The target was Imm1, an immunity protein from a predicted polymorphic toxin system of Stackebrandtia albiflava, or possibly one domain of that protein. Its binding site lay near the N-terminus of the chain and took in a short strand, one face of a helix and the neighboring loops. The binder was a nanobody of 116 residues, numbered here sequentially, like the target, without an antibody numbering scheme. All structures and binding effects were predicted by evaluating computer-built interfaces, and none was measured.

Target sequence: MSFTVDAYFTGDTPVMVGAPEAMDALVETLTHQGVENRIAALYVRERPLNAVGVPDHEMYVAVDPRTGSGALRYMADGAWYSSGESVDRHSELWFCYMGEGTRFPGDSAVPLDTVRQAAREFLTSGGERPTNVRWQTSGI

Starting nanobody: QVQLVESGGGLVQPGGRLRLSCAASGFIDSIFLMQWYRQSPGTERELVAAIVTSSGSTDYGDSVKGRFTISRDNAKTTVYLEMNSLKPEDTATYYCSALTTTGLYWGRGTQVTVSS

Modelled complex:
């Protein structure tokens, strides 16, 4: 079964992504945006909406082209963040989604190639939490 | 900036053929992905076809697979959508889009009507 991802990063009209190579193009686009648009919000169109008519899942893909890194947030039946190699748990990473600052754990940074692979897996799995990433909960 | 102008829409009979064009101008080297979308009144916008500029890799919506073909000219300034075996269900406004270093750009659309 093929899937389509709606990707929001600037404005209320999504880019629709149906193939891994198009997902790579989306991530590349993010690396060229201004700091106000460093997150794309991803939704699989084919997943059922919940009882109130909104998606039952969401993945944030955050990029930092200056460091060659990014971060991920996956939300469905809980909230999970990427867990990277940084050891500074007292710091916070901030990325903007359409101008709104979004906080990530200070140790959530992963290589940008990891972000690309996770975005591709999100598409091909139909919106499941990517398996190429070590995850931590939002309560940490 | 990138500007996109669609052309080639019109009225055609079921089973017919039509070719849409999307002329890109401005910073065309900044384009990573060119797409065709369509939308009928009262429906959600639907992805029809996509072409990745670096590799030429293509993808199609399930409803048009095998009937429509996306391509680019050698100068990389125009993207085409060849539509064969047209059905009344293909009636829509067709939009070209470009995903670029500066964001997402849309054309104004061109109307395709498939009716006897």
């Amino acid at each position: 079964m093929s899937f389509t991802v709606d990707a929001y990063f600037t404005g209320d009209t999504p880019v629709m992504v149906g193939a891994p190579e198009a997902m790579d193009a989306l991530v590349e686009t993010l690396t060229h945006q201004g700091v106000e648009n460093r997150i794309a919000a991803l939704y699989v169109r084919e997943r059922p909406l919940n009882a109130v008519g909104v998606p039952d899942h969401e993945m944030y893909v955050a990029v930092d082209p200056r460091t060659g890194s990014g971060a991920l947030r996956y939300m469905a039946d809980g909230a999970w963040y990427s867990s990277g190699e940084s050891v500074d748990r007292h710091s916070e990473l901030w990325f903007c989604y359409m101008g709104e600052g979004t906080r990530f754990p200070g140790d959530s940074a992963v290589p940008l190639d990891t972000v690309r692979q996770a975005a591709r897996e999100f598409l091909t799995s139909g919106g499941e939490r990517p398996t190429n990433v070590r995850w931590q909960t939002s309560g940490i | 900036q990138v500007q996109l102008v669609e052309s080639g829409g019109g009225l055609v009979q079921p089973g017919g053929r039509l070719r849409l064009s999307c002329a890109a101008s401005g910073f065309i080297d900044s384009i990573f992905l060119m797409q065709w979308y369509r939308q009928s009144p009262g429906t959600e916008r639907e992805l029809v076809a996509a072409i990745v500029t670096s590799s030429g890799s293509t993808d199609y919506g399930d409803s048009v697979k095998g009937r429509f073909t996306i391509s680019r000219d050698n100068a990389k300034t125009t993207v085409y959508l060849e539509m064969n075996s047209l059905k009344p269900e293909d009636t829509a406004t067709y939009y070209c889009s470009a995903l670029t270093t500066t964001g997402l750009y849309w054309g104004r659309g061109t109307q395709v009507t498939v009716s006897s």

In the starting model, the nanobody's Q35 and Y37 hydrogen-bonded to the backbone of the target's strand at M16, while its F32, L33, V52 and S57 lay along the helix spanning E21 to H32. L99 of CDR3 reached both strand and helix. Each design was made from the reference, the best design up to that point, and compared with it.

The edit Q35->L, in CDR1, made predicted binding much weaker. Glutamine had formed a hydrogen bond with the backbone of target M16, which a leucine side chain cannot do. No reliable binding mode emerged for the variant, so the lost bond was a plausible cause that could not be checked against new contacts.

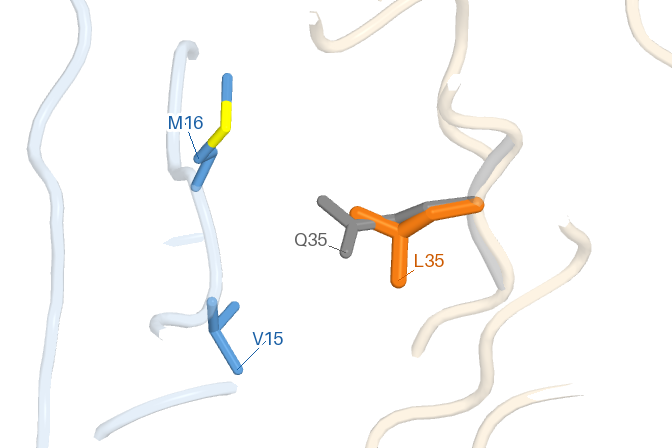
Q35->L is overlaid on the reference pose beside target V15 and M16, with the old side chain in gray, the new one in orange and target residues in blue. These views use one predicted model apiece and draw its polar contacts as dashes; some don't hold up in repeat predictions, and the text doesn't count them.

In CDR2, V52->N was predicted to be strongly deleterious. Valine had rested against E21 on the target helix, and with asparagine the complex could not be modelled with confidence. Although glutamate ends in a charge, its stem is nonpolar, and a polar amide may have been a poor cover for it.

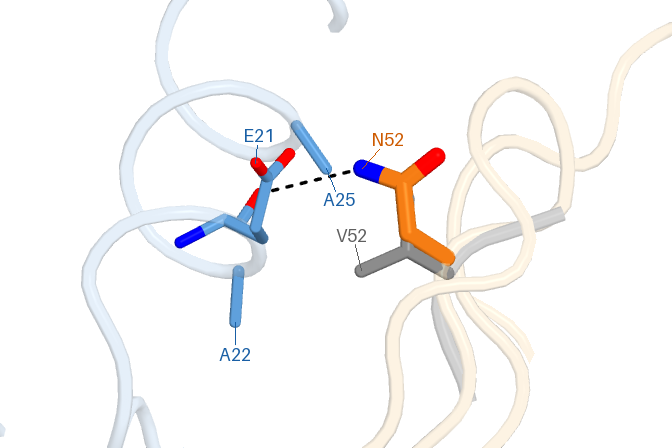
V52->N is shown with target E21, A22 and A25.

With L99->F, in CDR3, predicted binding was far weaker. Leucine had nestled among the target's F9, V15, L26 and T29, a largely hydrophobic patch between strand and helix. Phenylalanine preserved the nonpolar character but gave no dependable pose, suggesting that its larger, rigid ring did not fit.

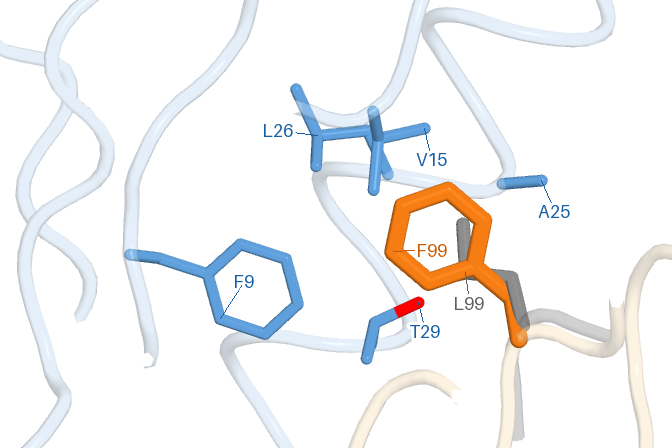
L99->F is shown among target F9, V15, A25, L26 and T29.

A smaller residue at the same position, L99->A, also weakened predicted binding greatly. Of leucine's partners, alanine retained only target V15, and the nanobody shifted. Its F32 traded target E28 and H32 for L26, while its V52 reached A22 and its T101 reached T29. The hydrogen bond from nanobody Y37 to target M16 was lost. Leucine thus appeared both to fill the patch and to hold the rest of the interface in register.

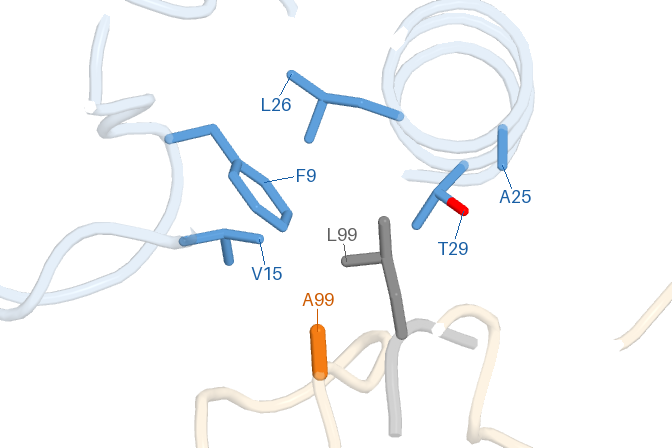
L99->A is shown among target F9, V15, A25, L26 and T29.

Further along CDR3, G103->I was predicted to be deleterious. Glycine had only grazed the target's F9 and Q33, whereas isoleucine packed against T10. The nanobody's T100 and T102 also gained backbone hydrogen bonds to target T29 and Q33, respectively. These gains did not explain the result, though the loop may have depended on backbone angles that glycine adopts easily.

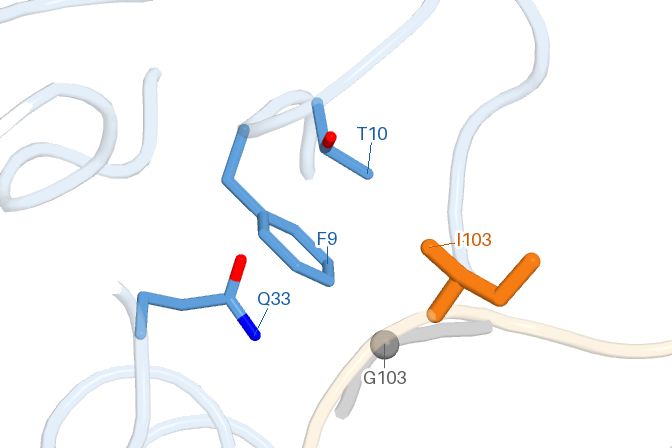
G103->I is shown with target F9, T10 and Q33.

Predicted binding fell sharply with L99->Y. Leucine's contacts with target F9, V15, L26 and T29 gave way to a model with no trustworthy placement of the nanobody. Tyrosine probably shared the steric difficulty of phenylalanine, while also bringing a hydroxyl into nonpolar surroundings.

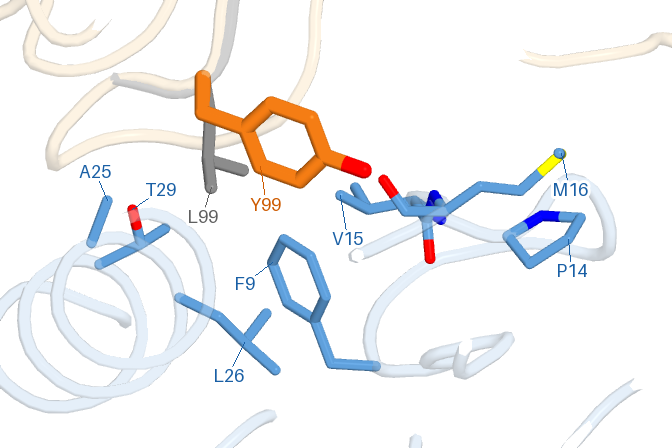
L99->Y is overlaid on the reference pose with target F9, P14, V15, M16, A25, L26 and T29.

L99->T was likewise predicted to be highly deleterious, and its pose was uncertain. Threonine is shorter than leucine, branches closer to the backbone and is partly polar. It was presumably unable to span the patch from target V15 to L26 as leucine had.

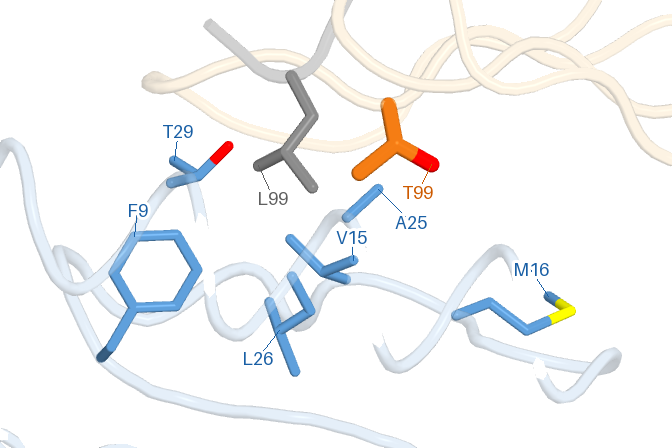
L99->T is shown among target F9, V15, M16, A25, L26 and T29.

For V52->T, predicted binding was weaker. Threonine packed against target E21 just as valine had, so no lost contact accounted for the difference. The two residues have nearly the same shape, with a hydroxyl in place of a methyl. Together with the larger penalty for asparagine, this suggested that the position preferred a nonpolar side chain.

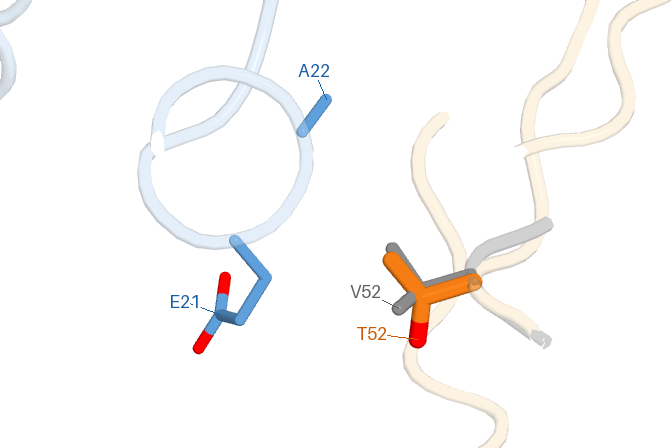
V52->T is shown with target E21 and A22.

G103->D was predicted to weaken binding. Aspartate made only glancing contact with target F9, T10 and Q33, little more than glycine had. As in the isoleucine variant, the nanobody's T100 and T102 gained backbone hydrogen bonds to target T29 and Q33. That a hydrophobic and a charged residue both fell short hinted that glycine's small size or flexibility mattered more than side-chain chemistry.

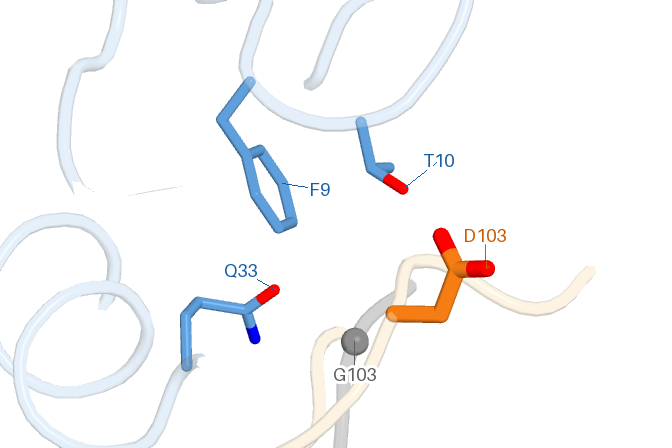
G103->D is shown with target F9, T10 and Q33.

The CDR3 edit T100->N was predicted to be deleterious. Threonine had lain at the fringe of target T29 and Q33, and asparagine brought a backbone hydrogen bond to T29. However, the adjacent nanobody residue, L99, lost contact with target L26. The new bond may have come at the expense of more valuable hydrophobic packing.

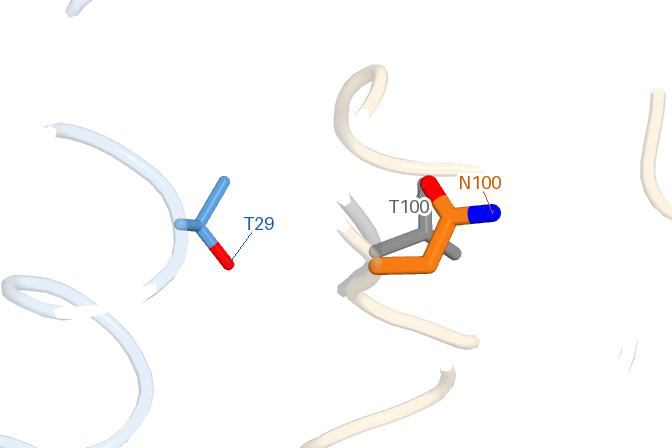
T100->N is shown with target T29.

Much weaker binding was predicted for L99->N, and no convincing pose was found. Asparagine roughly resembles leucine in outline, but its amide needs hydrogen-bond partners, which the side chains of target F9, V15 and L26 could not offer. Taken together, the edits at this position implied a need for both leucine's dimensions and its hydrophobicity.

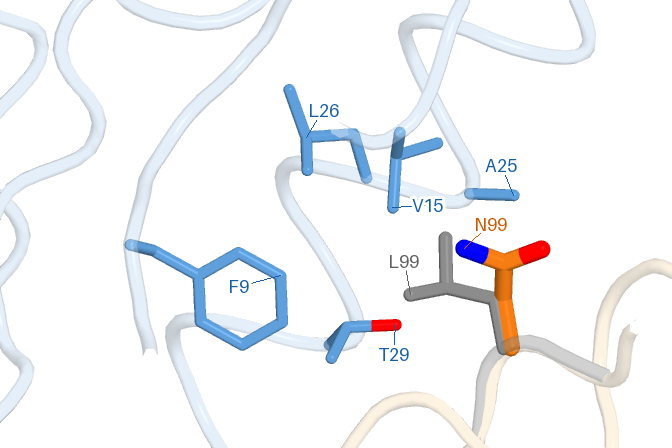
L99->N is overlaid on the reference pose with target F9, V15, A25, L26 and T29.

With L104->I, in CDR3, predicted binding was stronger, and this design became the reference. Both isomers packed against V15 on the target strand, so the contacts alone did not reveal why. Isoleucine's branch near the backbone may have fitted the valine more closely or steadied the loop while keeping the contact nonpolar.

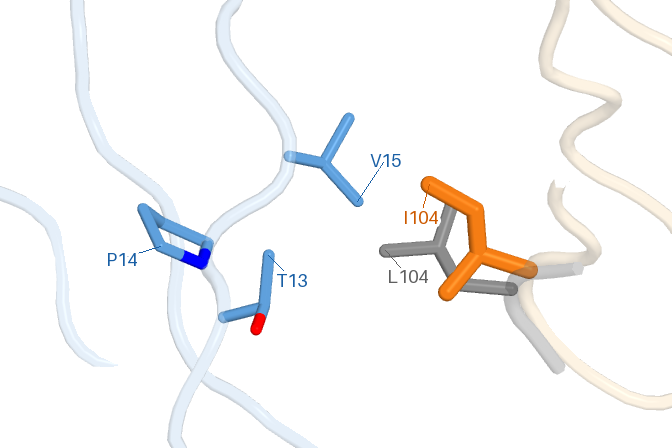
L104->I is shown with target T13, P14 and V15.

On the background containing I104, the CDR2 edit S57->R was predicted to be strongly deleterious. Arginine packed against target E21, as serine had, but formed no salt bridge despite the opposite charges. Elsewhere, nanobody I104 gained contact with target F9. Nothing here clearly explained so large a penalty, although confining a long, charged side chain without pairing it could have been costly.

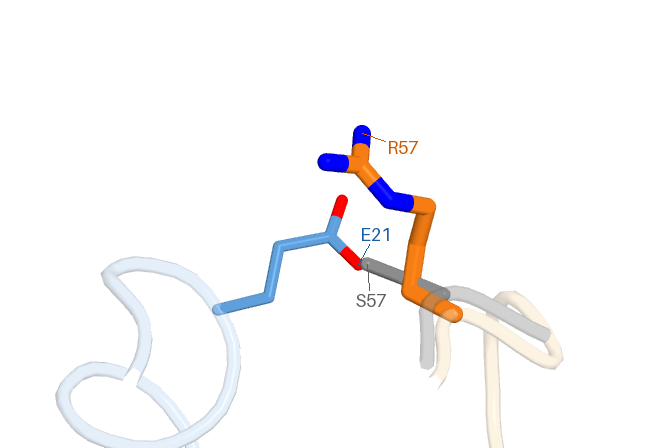
S57->R is shown with target E21.

S57->N also gave weaker predicted binding. Asparagine kept serine's packing against target E21 and added a hydrogen bond to it, so the contacts gave no obvious reason for the decline. A hydrogen bond at a protein surface often yields little, because both partners must give up bonds to water to form it.

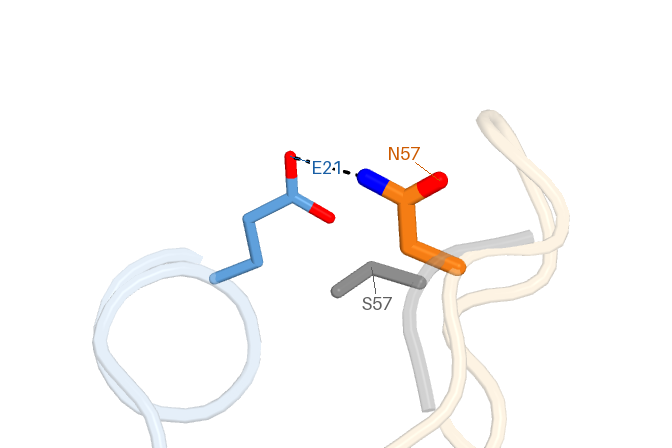
S57->N is shown with target E21.

In CDR1, F32->L was predicted to be beneficial, and it joined I104 in the reference. Phenylalanine had covered A25, E28 and T29 of the target helix, whereas leucine covered only A25 and E28. Nanobody L99 also lost its contact with target F9, and T101 its backbone hydrogen bond to Q33. These losses left the improvement unexplained, though a smaller nonpolar side chain may have sat more comfortably against the helix.

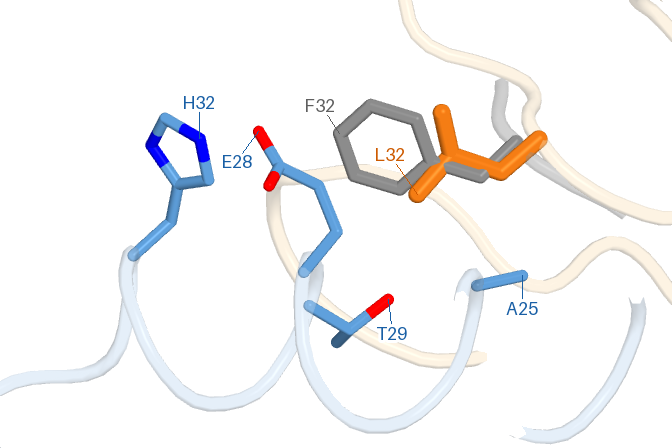
F32->L is shown with target A25, E28, T29 and H32.

Predicted binding was much weaker after Q35->H. Histidine preserved the hydrogen bond to the backbone of target M16, but the nanobody moved. Its Y37 lost both packing and hydrogen bonding with M16, instead touching target T13 and bonding to the backbone of P14. Its I104 reached target F9, and its E44 lost a salt bridge to target R45. Considered alongside leucine, histidine suggested that this position needed a hydrogen bond made with glutamine's particular reach and geometry.

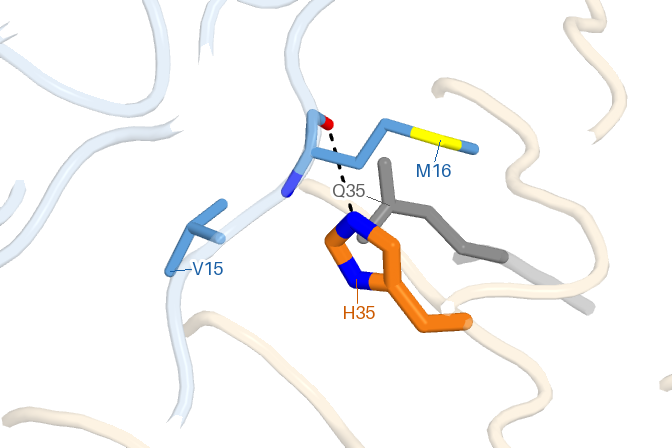
Q35->H is shown with target V15 and M16.

The edit S57->F strengthened predicted binding and was carried forward with L32 and I104. In the reference containing those two residues, serine had hydrogen-bonded to target E21. Phenylalanine instead packed against both A19 and E21. Nanobody L99 regained target F9, T101 recovered its backbone bond to Q33, and the nanobody's R45 made a backbone hydrogen bond to the target's own R45. Meanwhile, nanobody L32 lost target A25, and S55 lost a hydrogen bond to E21. Given the results for arginine and asparagine, covering the alanine and the glutamate's stem with a nonpolar ring seemed more useful than adding polar groups there.

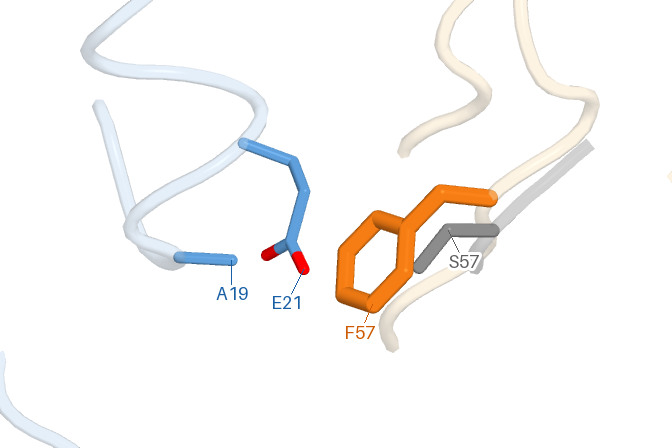
S57->F is shown with target A19 and E21.

The best design overall combined F32->L, S57->F and L104->I. Its interface was modelled with confidence, and its predicted binding was much stronger than that of the starting nanobody.

Final nanobody: QVQLVESGGGLVQPGGRLRLSCAASGFIDSILLMQWYRQSPGTERELVAAIVTSSGFTDYGDSVKGRFTISRDNAKTTVYLEMNSLKPEDTATYYCSALTTTGIYWGRGTQVTVSS

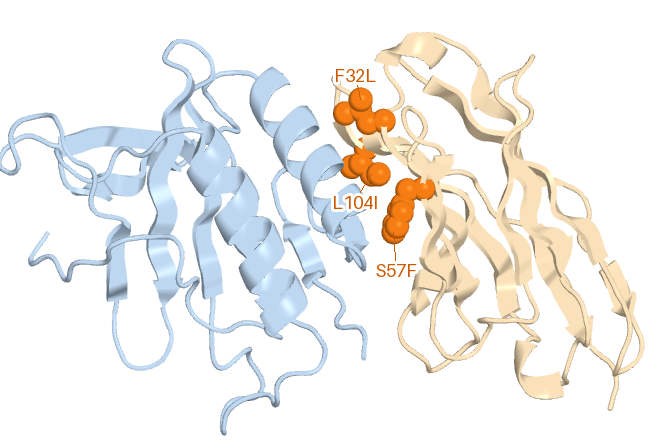
The final complex is shown with the target in pale blue, the nanobody in pale orange and the side chains that differ from the start as orange spheres.

The predictions favored a binder with two closely fitted anchors. One was leucine at position 99, filling the patch formed by target F9, V15, A25, L26 and T29, where aromatic, smaller and polar replacements all carried large penalties. The other was glutamine at position 35, which together with the binder's Y37 hydrogen-bonded to the backbone of target M16.

Around these anchors, the models preferred nonpolar side chains of suitable shape: isoleucine at 104 against target V15, leucine at 32 against E28, valine at 52 against E21, and phenylalanine at 57 across A19 and E21. In CDR3 they favored keeping threonine at 100 and glycine at 103. The changes to avoid were those that disturbed either anchor, put a side chain on position 103, or introduced larger polar or charged groups beside target E21. Even a hydroxyl at position 52 was disfavored, and extra hydrogen bonds did not by themselves bring stronger predicted binding.